Engineer: The target is bacterial large ribosomal subunit protein bL17: MYHYKLGRRKDHREAMLRNLVTSLLKEGKIITTEARGKSAKAVAEKLITLAKNDTLHNRRQALAYLYEENVVRKLFKEIGPKYADRPGGYTRIVKIGPRRGDGAMMVLVELL

The starting antibody Fv, with its heavy chain (HC) and light chain (LC) each numbered sequentially, is: VH: QVQLVESGPGRVKPSQTLSLTCTVSGDSVSSSNIWWNWIRQPAGKELEWIGRIFESTTTQYNPSLKSRVTISVDRSKNEFSLTLNSVTAADTAVYFCGRSTTDISIQYWGQGTLVTVSS VL: AIQMTQSPSTLSASVGDRVTITCRASQDIMREVAWYQQKPGKAPKLLIYDASKLASGVPTRFSGSGSGTEFTLTISSLQPDDFASYYCQQDFTGTTFGRGTKVEIK

Here is the predicted structure of the unmutated complex.
């Protein structure tokens, strides 16, 4: 069924992005394809900006996106405070080179 | 083993500034993911959190004390300090320093030092 | 600021008793609660963090539970070493301690 497959494909793509962002915030860095890396960087930076104001509302927004409660706690208790005086640009993206097999451009995305 | 030791004067006159130092051993005041806390307890009363500092830069203060409190770090001596301005008798308490992380509440405490505010 | 209302203020108990101490937060604080034991002239000792997680070296007779606004510390079988004061702490927005519960020998 085309609609079911398209919905599953969109859901799979969104779930992968949520996993990448959760891992980036948890580990401080990820290695992924360039397109996924740019998307993960954008979302992670929005979440870091959110975490500068530790409120129940903001915690619930982060919990709705991130898969791990420990990562949400880290976001609000550690990452947000670390970047409190920086208006943005909390991550960097660095090209590593093409992946063996399919040649996809791989990148490193890391917290500064 | 992480150890914290408070030091400073035992007595401060009213309207003056209270200054305390916490000397840290077995860890660095610059360690990642560590909050360095000040807490006080008047005799027979509840614990009151004063404030904390994260990675030598970011501070959080108890709103009731914020106008009078400064917390800072001396990396060369591996110490962090409390300054409380314009003290009164209500500031008489045992003062503790404490170490917490992003995951664990205050696990390491100093032994405490009594500060008396009197003429 | 978030208030922590701790009860009872004093509790008389005998060795072997089950002891329960309660803290109520003035707003939903999820699981951001710690419990401390304090003996006279000593610094507090962390017992429980994140509402229910046992700190290293703390006996298993201590347990914590709750989320949202209601939290409990339980001592399943009181021992002589457990006569002390106990404090809850919220760490959600800043930090606030409860007023404490003194557990005394009956």
């Amino acid at each position: 069924m085309y609609h079911y497959k398209l919905g599953r494909r969109k859901d799979h793509r969104e779930a992968m992005l949520r996993n990448l962002v959760t891992s980036l915030l948890k580990e401080g860095k990820i290695i992924t394809t360039e397109a996924r890396g740019k998307s993960a960087k954008a979302v992670a930076e929005k979440l870091i900006t959110l975490a500068k104001n530790d409120t129940l509302h903001n915690r619930r927004q982060a919990l709705a996106y991130l898969y791990e409660e420990n990562v949400v706690r880290k976001l609000f208790k550690e990452i947000g405070p670390k970047y409190a005086d920086r208006p943005g640009g909390y991550t960097r993206i660095v090209k590593i080179g093409p992946r063996r097999g399919d040649g996809a451009m791989m990148v490193l995305v890391e917290l500064l | 083993q992480v150890q914290l030791v408070e030091s400073g004067p035992g007595r401060v006159k009213p309207s003056q500034t209270l200054s305390l130092t916490c000397t840290v051993s077995g860890d660095s005041v610059s360690s990642s993911n560590i909050w360095w806390n000040w807490i006080r307890q008047p005799a027979g009363k509840e614990l009151e959190w004063i404030g904390r500092i994260f990675e030598s830069t970011t501070t959080q203060y108890n709103p009731s004390l914020k106008s009078r409190v400064t917390i800072s770090v001396d990396r060369s001596k591996n110490e962090f300090s409390l300054t409380l301005n314009s003290v009164t008798a209500a500031d008489t308490a045992v003062y503790f320093c404490g170490r917490s992380t992003t995951d664990i509440s205050i696990q390491y405490w100093g032994q405490g030092t009594l500060v008396t505010v009197s003429s | 600021a978030i208030q922590m209302t701790q009860s009872p203020s004093t509790l008389s108990a005998s060795v072997g008793d089950r002891v329960t101490i309660t803290c109520r937060a003035s707003q939903d604080i999820m699981r951001e609660v710690a419990w401390y034991q304090q003996k006279p002239g000593k610094a507090p000792k962390l017992l429980i963090y994140d509402a229910s997680k046992l700190a290293s070296g703390v006996p298993t007779r201590f347990s914590g539970s709750g989320s949202g606004t209601e939290f409990t510390l339980t001592i399943s079988s009181l021992q002589p070493d457990d006569f002390a004061s106990y404090y809850c702490q919220q760490d959600f927005t800043g930090t606030t301690f409860g007023r404490g519960t003194k557990v005394e020998i009956k």

Analyst: All structures here, and all verdicts on whether a mutation helps, harms or preserves binding, are computed rather than measured.

Engineer: What does HC p.Glu55Ser + LC p.Arg31Asn + LC p.Lys53Asn do?

Analyst: By the model, this mutant is about as likely to bind as the starting design, which remains our reference. HC position 55 in CDR-H2 and LC position 53 in CDR-L2 make no stable contact before or after. In CDR-L1, LC Arg31 has no regular partner, and Asn only grazes target Arg73.

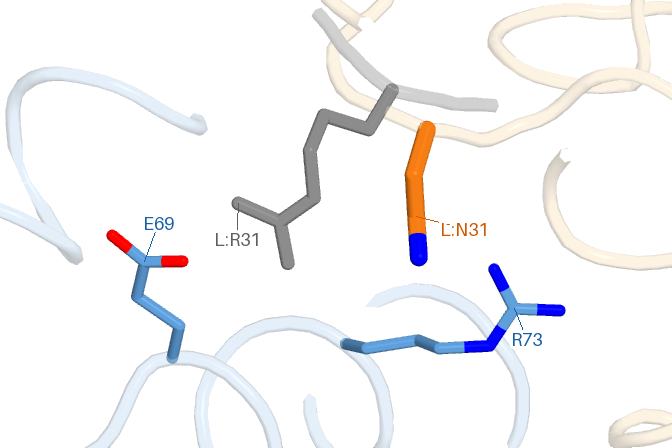
LC p.Arg31Asn near target Glu69 and Arg73, with the old side chain gray, the new one orange and target residues blue. Dashes in these pictures mark polar contacts in a single prediction; the text goes by what most predictions agree on, which may be fewer bonds.

Engineer: And HC p.Ser32Arg, in CDR-H1?

Analyst: The predicted chance of binding hardly moves, so Ser stays. Neither side chain engages the target consistently, and the added charge apparently finds nothing to pair with.

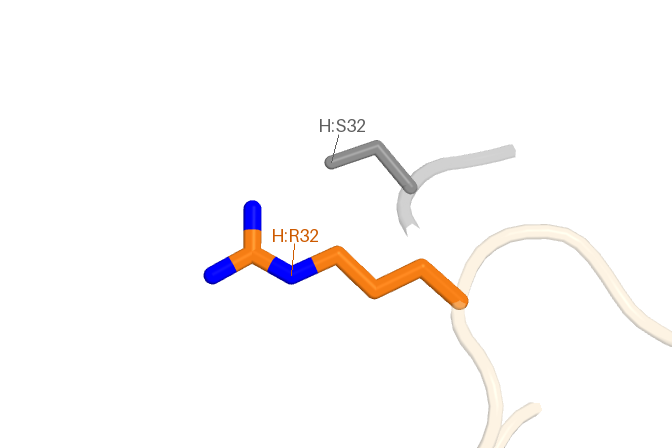
HC p.Ser32Arg, with no target residue close enough to draw.

Engineer: How about HC p.Phe54Pro, in CDR-H2?

Analyst: The model finds it no more or less likely to bind, and the reference holds. Phe rests against target Pro81 and Lys82, whereas Pro makes no lasting contact. The pose shifts, and HC Trp35 also leaves target Pro81. The contacts don't explain why these losses cost so little, but the ring seems dispensable.

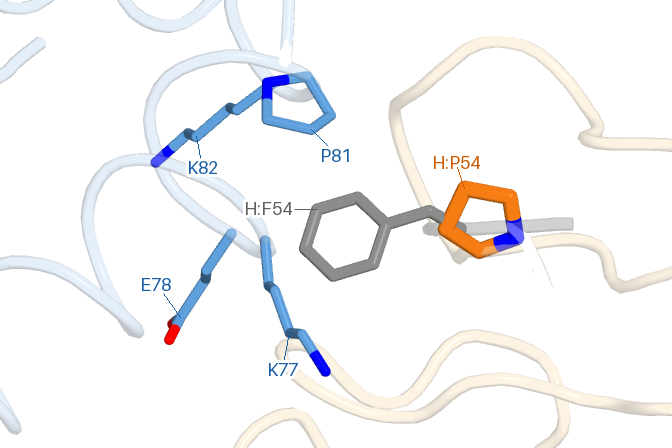
HC p.Phe54Pro beside target Lys77, Glu78, Pro81 and Lys82.

Engineer: What happens with LC p.Asp91Gly, in CDR-L3?

Analyst: Binding is about equally likely in the model, so the mutation isn't adopted. Asp hydrogen-bonds to target Lys77 through its backbone, which Gly can do too, and HC Ile104 now packs against that lysine. The acidic side chain therefore looks optional.

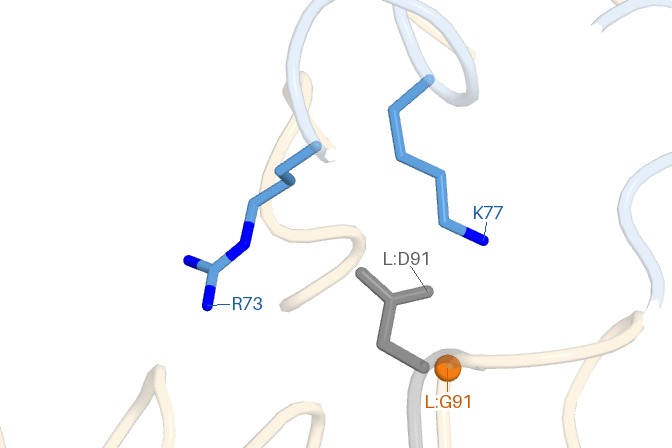
LC p.Asp91Gly with target Arg73 and Lys77.

Engineer: What about HC p.Thr58Trp + LC p.Asp91Val + LC p.Phe92Ser?

Analyst: That mutant is far less likely to bind, by the model, and is dropped. In the reference, HC Thr58 of CDR-H2 packs against target Pro81 and hydrogen-bonds to its backbone. In CDR-L3, LC Asp91 holds target Lys77, while LC Phe92 lies on Leu56 and Arg59. The mutant has no reliable pose. Trp may crowd the proline and Ser gives up a nonpolar surface, but no single mutation can be blamed.

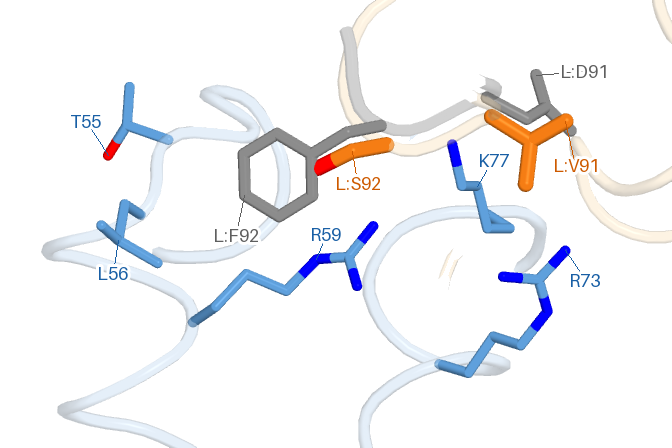
LC p.Phe92Ser + LC p.Asp91Val overlaid on the reference pose, with target Thr55, Leu56, Arg59, Arg73 and Lys77.

Engineer: Where does HC p.Phe54Asn + LC p.Glu32Leu + LC p.Asp91Glu land?

Analyst: The model rates it much less likely to bind, so we keep the reference. There, LC Glu32 in CDR-L1 forms salt bridges with target Arg59 and Arg73. Leu can neither pair with nor hydrogen-bond to arginine, which makes it a plausible culprit. However, the residues contacting target Pro81 and Lys77 change too, and no trustworthy complex emerges to separate the effects.

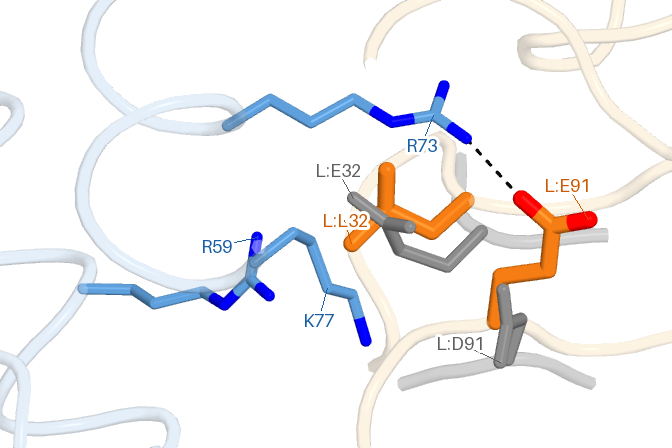
LC p.Glu32Leu + LC p.Asp91Glu near target Arg59, Arg73 and Lys77.

Engineer: And HC p.Asn33Phe + LC p.Asp91Asn?

Analyst: Binding becomes far less likely in the prediction, and neither mutation is kept. HC Asn33 in CDR-H1 only brushes target Glu78, and a bulky ring may fit poorly beside that acid. LC Asn91 could in principle keep the backbone bond to target Lys77, but the model cannot place this mutant convincingly, so the cause stays open.

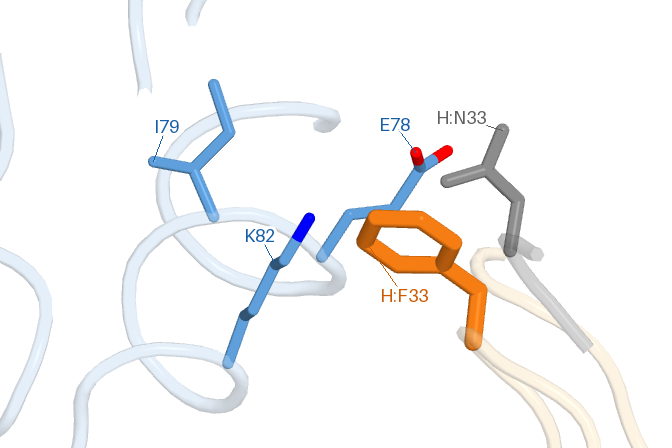
HC p.Asn33Phe near target Glu78, Ile79 and Lys82.

Engineer: What comes of LC p.Asp28Glu + LC p.Glu32Gln + LC p.Phe92Trp?

Analyst: The modelled likelihood of binding is roughly unchanged, as is the reference. In CDR-L1, Glu28 reaches target Leu56, where Asp had no firm contact. LC Gln32 trades the salt bridges for a hydrogen bond to target Arg59 and still packs against Arg73. LC Trp92 keeps covering target Leu56 and Arg59, adding a backbone bond to the latter. HC Thr102 gains a hydrogen bond to target Glu78, while HC Trp35 loses Pro81. In this company, at least, position 32 can do without its charge.

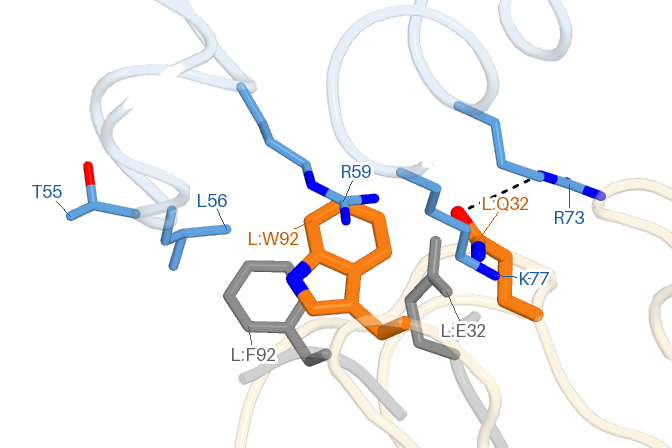
LC p.Phe92Trp + LC p.Glu32Gln with target Thr55, Leu56, Arg59, Arg73 and Lys77.

Engineer: How does HC p.Thr58Tyr + LC p.Glu32Asp + LC p.Phe92Ile fare?

Analyst: It is much less likely to bind, according to the model, and is set aside. No credible pose remains, so I can only infer. Tyr puts a large ring where HC Thr58 meets target Pro81, LC Asp32 has less reach toward the target arginines, and LC Ile92 replaces the flat ring on target Leu56 with a branched chain.

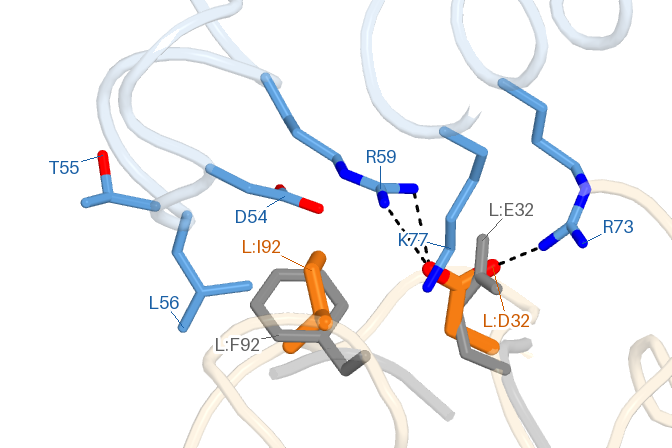
LC p.Phe92Ile + LC p.Glu32Asp near target Asp54, Thr55, Leu56, Arg59, Arg73 and Lys77.

Engineer: What of HC p.Asp103Glu + LC p.Asp28Ser + LC p.Phe92Asn?

Analyst: The model sees binding as about equally likely, and the reference stands. In CDR-H3, Glu103 loses Asp's faint touch on target Arg73, while LC Ser28 just skims target Leu56. LC Asn92 gives up Phe's packing but bonds to target Arg59 through its backbone. The pose shifts: HC Trp35 leaves target Pro81, HC Arg52 moves away from the like-charged Lys77, and HC Thr102 packs on Arg73 and bonds to Glu78. Gains and losses may cancel, so a ring at LC position 92 isn't always required.

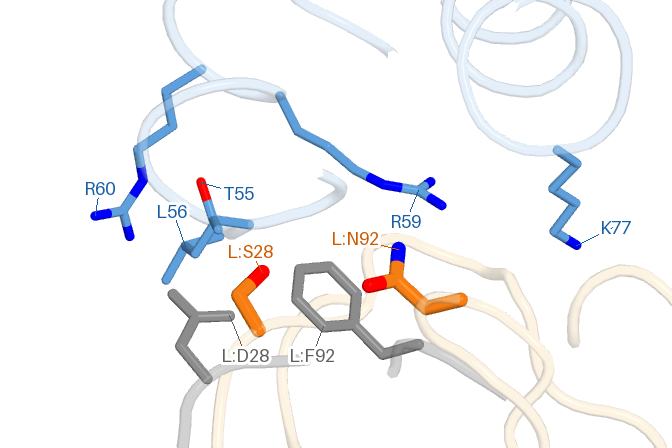
LC p.Phe92Asn + LC p.Asp28Ser with target Thr55, Leu56, Arg59, Arg60 and Lys77.

Engineer: And HC p.Phe54Pro + HC p.Thr102Glu + LC p.Glu32Arg?

Analyst: By the model, this one is far less likely to bind, so it is discarded. Pro54 alone is tolerated, which points toward the other mutations or the combination. HC Thr102 in CDR-H3 bonds to target Arg73 through its backbone and packs against Lys77 and Glu78, an acid that Glu might repel. LC Arg32 would face target Arg59 and Arg73 with their own charge. Without a dependable pose, both explanations are conjecture.

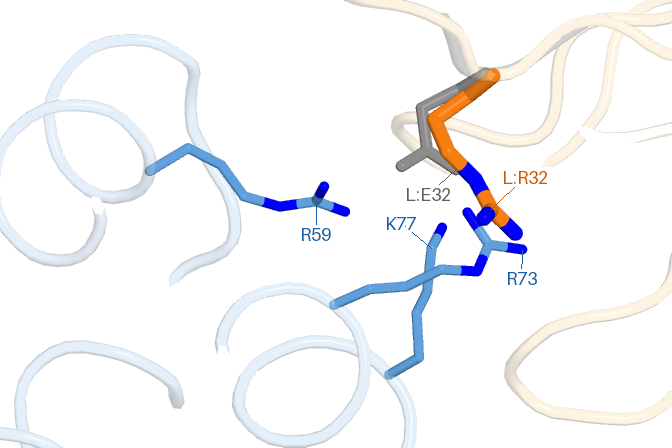
LC p.Glu32Arg overlaid on the reference pose, with target Arg59, Arg73 and Lys77.

Engineer: What does LC p.Arg31Tyr do?

Analyst: This mutant is more likely to bind, by the model, and becomes the reference. Arg has no steady partner in the starting pose, whereas Tyr hydrogen-bonds to target Glu69. Its long ring probably delivers the hydroxyl where the shorter Asn could not reach. HC Thr102 also gains packing on target Arg73 and a bond to Glu78, though HC Trp35 loses target Pro81 and LC Met30 loses Leu63.

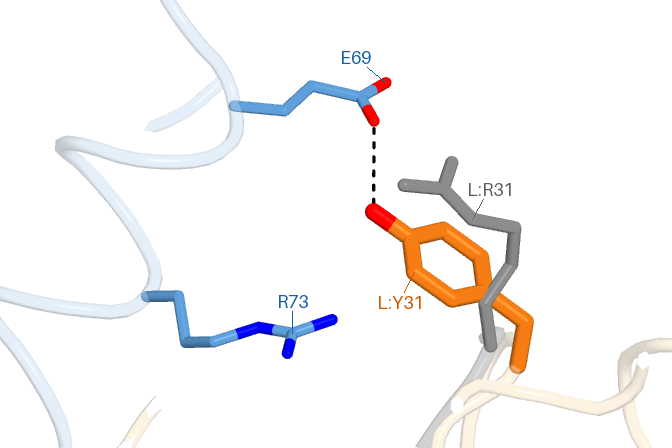
LC p.Arg31Tyr with target Glu69 and Arg73.

Engineer: On that background, what about HC p.Phe54Leu + HC p.Asp103Phe?

Analyst: The pair makes binding more likely in the model, and both are carried forward. HC Phe54 now rests on target Glu78, and Leu touches Lys82 as well. HC Asp103 hardly meets target Arg73, but Phe packs against it and Asn70. An aromatic face suits arginine's flat guanidinium group, which may help. HC Asn33 also settles against target Glu78, and the LC Phe92 backbone bonds to Lys77. Neither mutation can take sole credit.

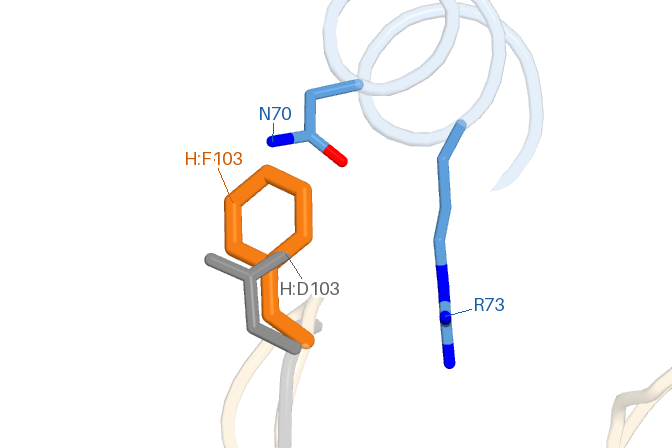
HC p.Asp103Phe beside target Asn70 and Arg73.

Engineer: And HC p.Asn33Gly + LC p.Tyr31Arg + LC p.Asp91Gly?

Analyst: Together they leave the binder more likely to bind, by the model, giving a new reference. The restored LC Arg31 replaces Tyr's hydrogen bond and packing with a salt bridge to target Glu69, absent at the start. LC Gly91 sacrifices the salt bridge Asp has acquired with target Lys77 but keeps the backbone bond. HC Gly33 gives up most of Asn's contact with target Glu78.

The smaller residues may let the loops reseat. HC Ser32 now hydrogen-bonds to target Glu78, HC Trp35 regains Pro81 and bonds to the Lys77 backbone, and HC Arg52 no longer sits by Lys77, although HC Thr102 loses its hydrogen bonds. Gly91 alone was neutral earlier, so the credit belongs to the set.

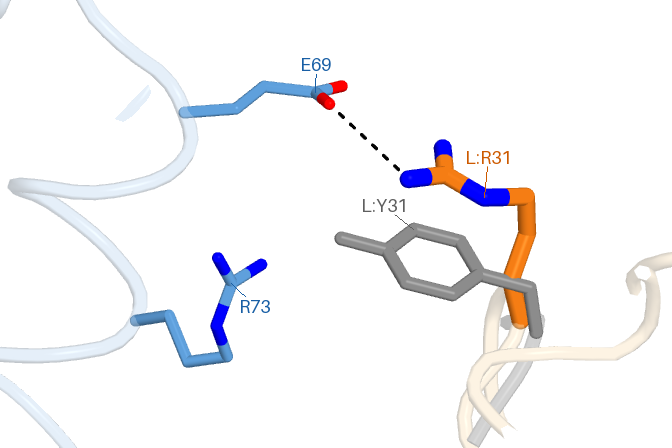
LC p.Tyr31Arg with target Glu69 and Arg73.

Engineer: How about HC p.Gly33Pro + HC p.Ile104Val + LC p.Glu32Asp?

Analyst: The model finds it less likely to bind, so the reference is retained. HC Pro33 packs more against target Glu78 than Gly does, and Val104 in CDR-H3 lies on Lys77 as Ile does. LC Glu32 now pairs with target Arg59 and Lys77, but the shorter Asp keeps only Arg59. That lost reach may be responsible, though proline could also constrain its loop.

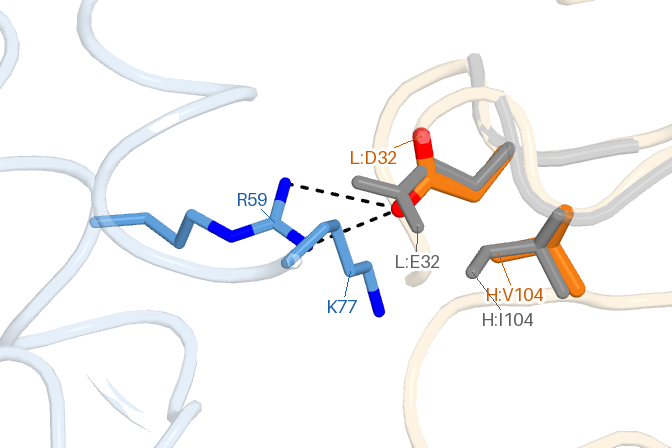
LC p.Glu32Asp + HC p.Ile104Val with target Arg59 and Lys77.

Engineer: Which design comes out best overall?

Analyst: The one carrying HC p.Asn33Gly + HC p.Phe54Leu + HC p.Asp103Phe + LC p.Asp91Gly, with LC position 31 back at Arg. By the model it is far more likely to bind than the start, and its interface is confidently predicted: VH: QVQLVESGPGRVKPSQTLSLTCTVSGDSVSSSGIWWNWIRQPAGKELEWIGRILESTTTQYNPSLKSRVTISVDRSKNEFSLTLNSVTAADTAVYFCGRSTTFISIQYWGQGTLVTVSS VL: AIQMTQSPSTLSASVGDRVTITCRASQDIMREVAWYQQKPGKAPKLLIYDASKLASGVPTRFSGSGSGTEFTLTISSLQPDDFASYYCQQGFTGTTFGRGTKVEIK

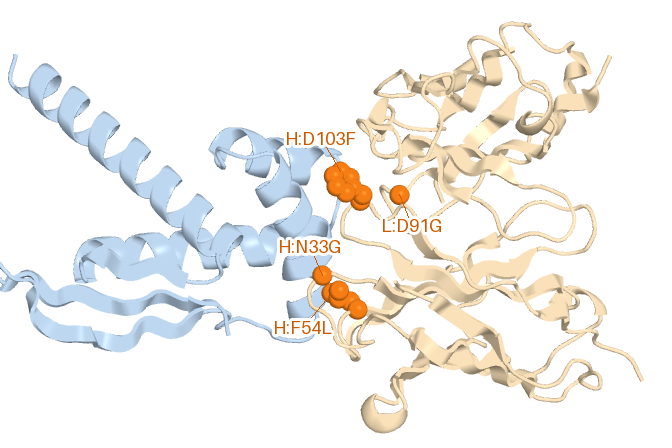
The whole final complex, with the target pale blue, the binder pale orange and side chains that differ from the start as orange spheres.

Engineer: So what does this target want from a binder?

Analyst: The predictions favor a mix of packing and well-placed charges on its largely basic helical surface. Target Lys77 is central, meeting the LC Gly91 and Phe92 backbones and HC Trp35, Thr102 and Ile104. LC position 32 is best served by a long polar side chain, with Glu spanning target Arg59 and Lys77. LC position 31 suits a long donor, Tyr or Arg, that can reach target Glu69.

Nonpolar surfaces complete the predicted fit: LC Met30 and Phe92 on target Leu56 and Arg59, HC Phe103 on Arg73, HC Leu54 on Glu78 and Lys82, and HC Trp35 and Thr58 on Pro81. At the edges, LC Asp28 pairs with target Arg60, and HC Glu55 with Lys82. Glycine suits HC position 33 and LC position 91 in this combination.

The predictions argue against Leu, Arg or Asp at LC position 32, large rings at HC positions 33 and 58, and Glu at HC position 102. Each appears only alongside other mutations, so these remain cautions rather than isolated effects.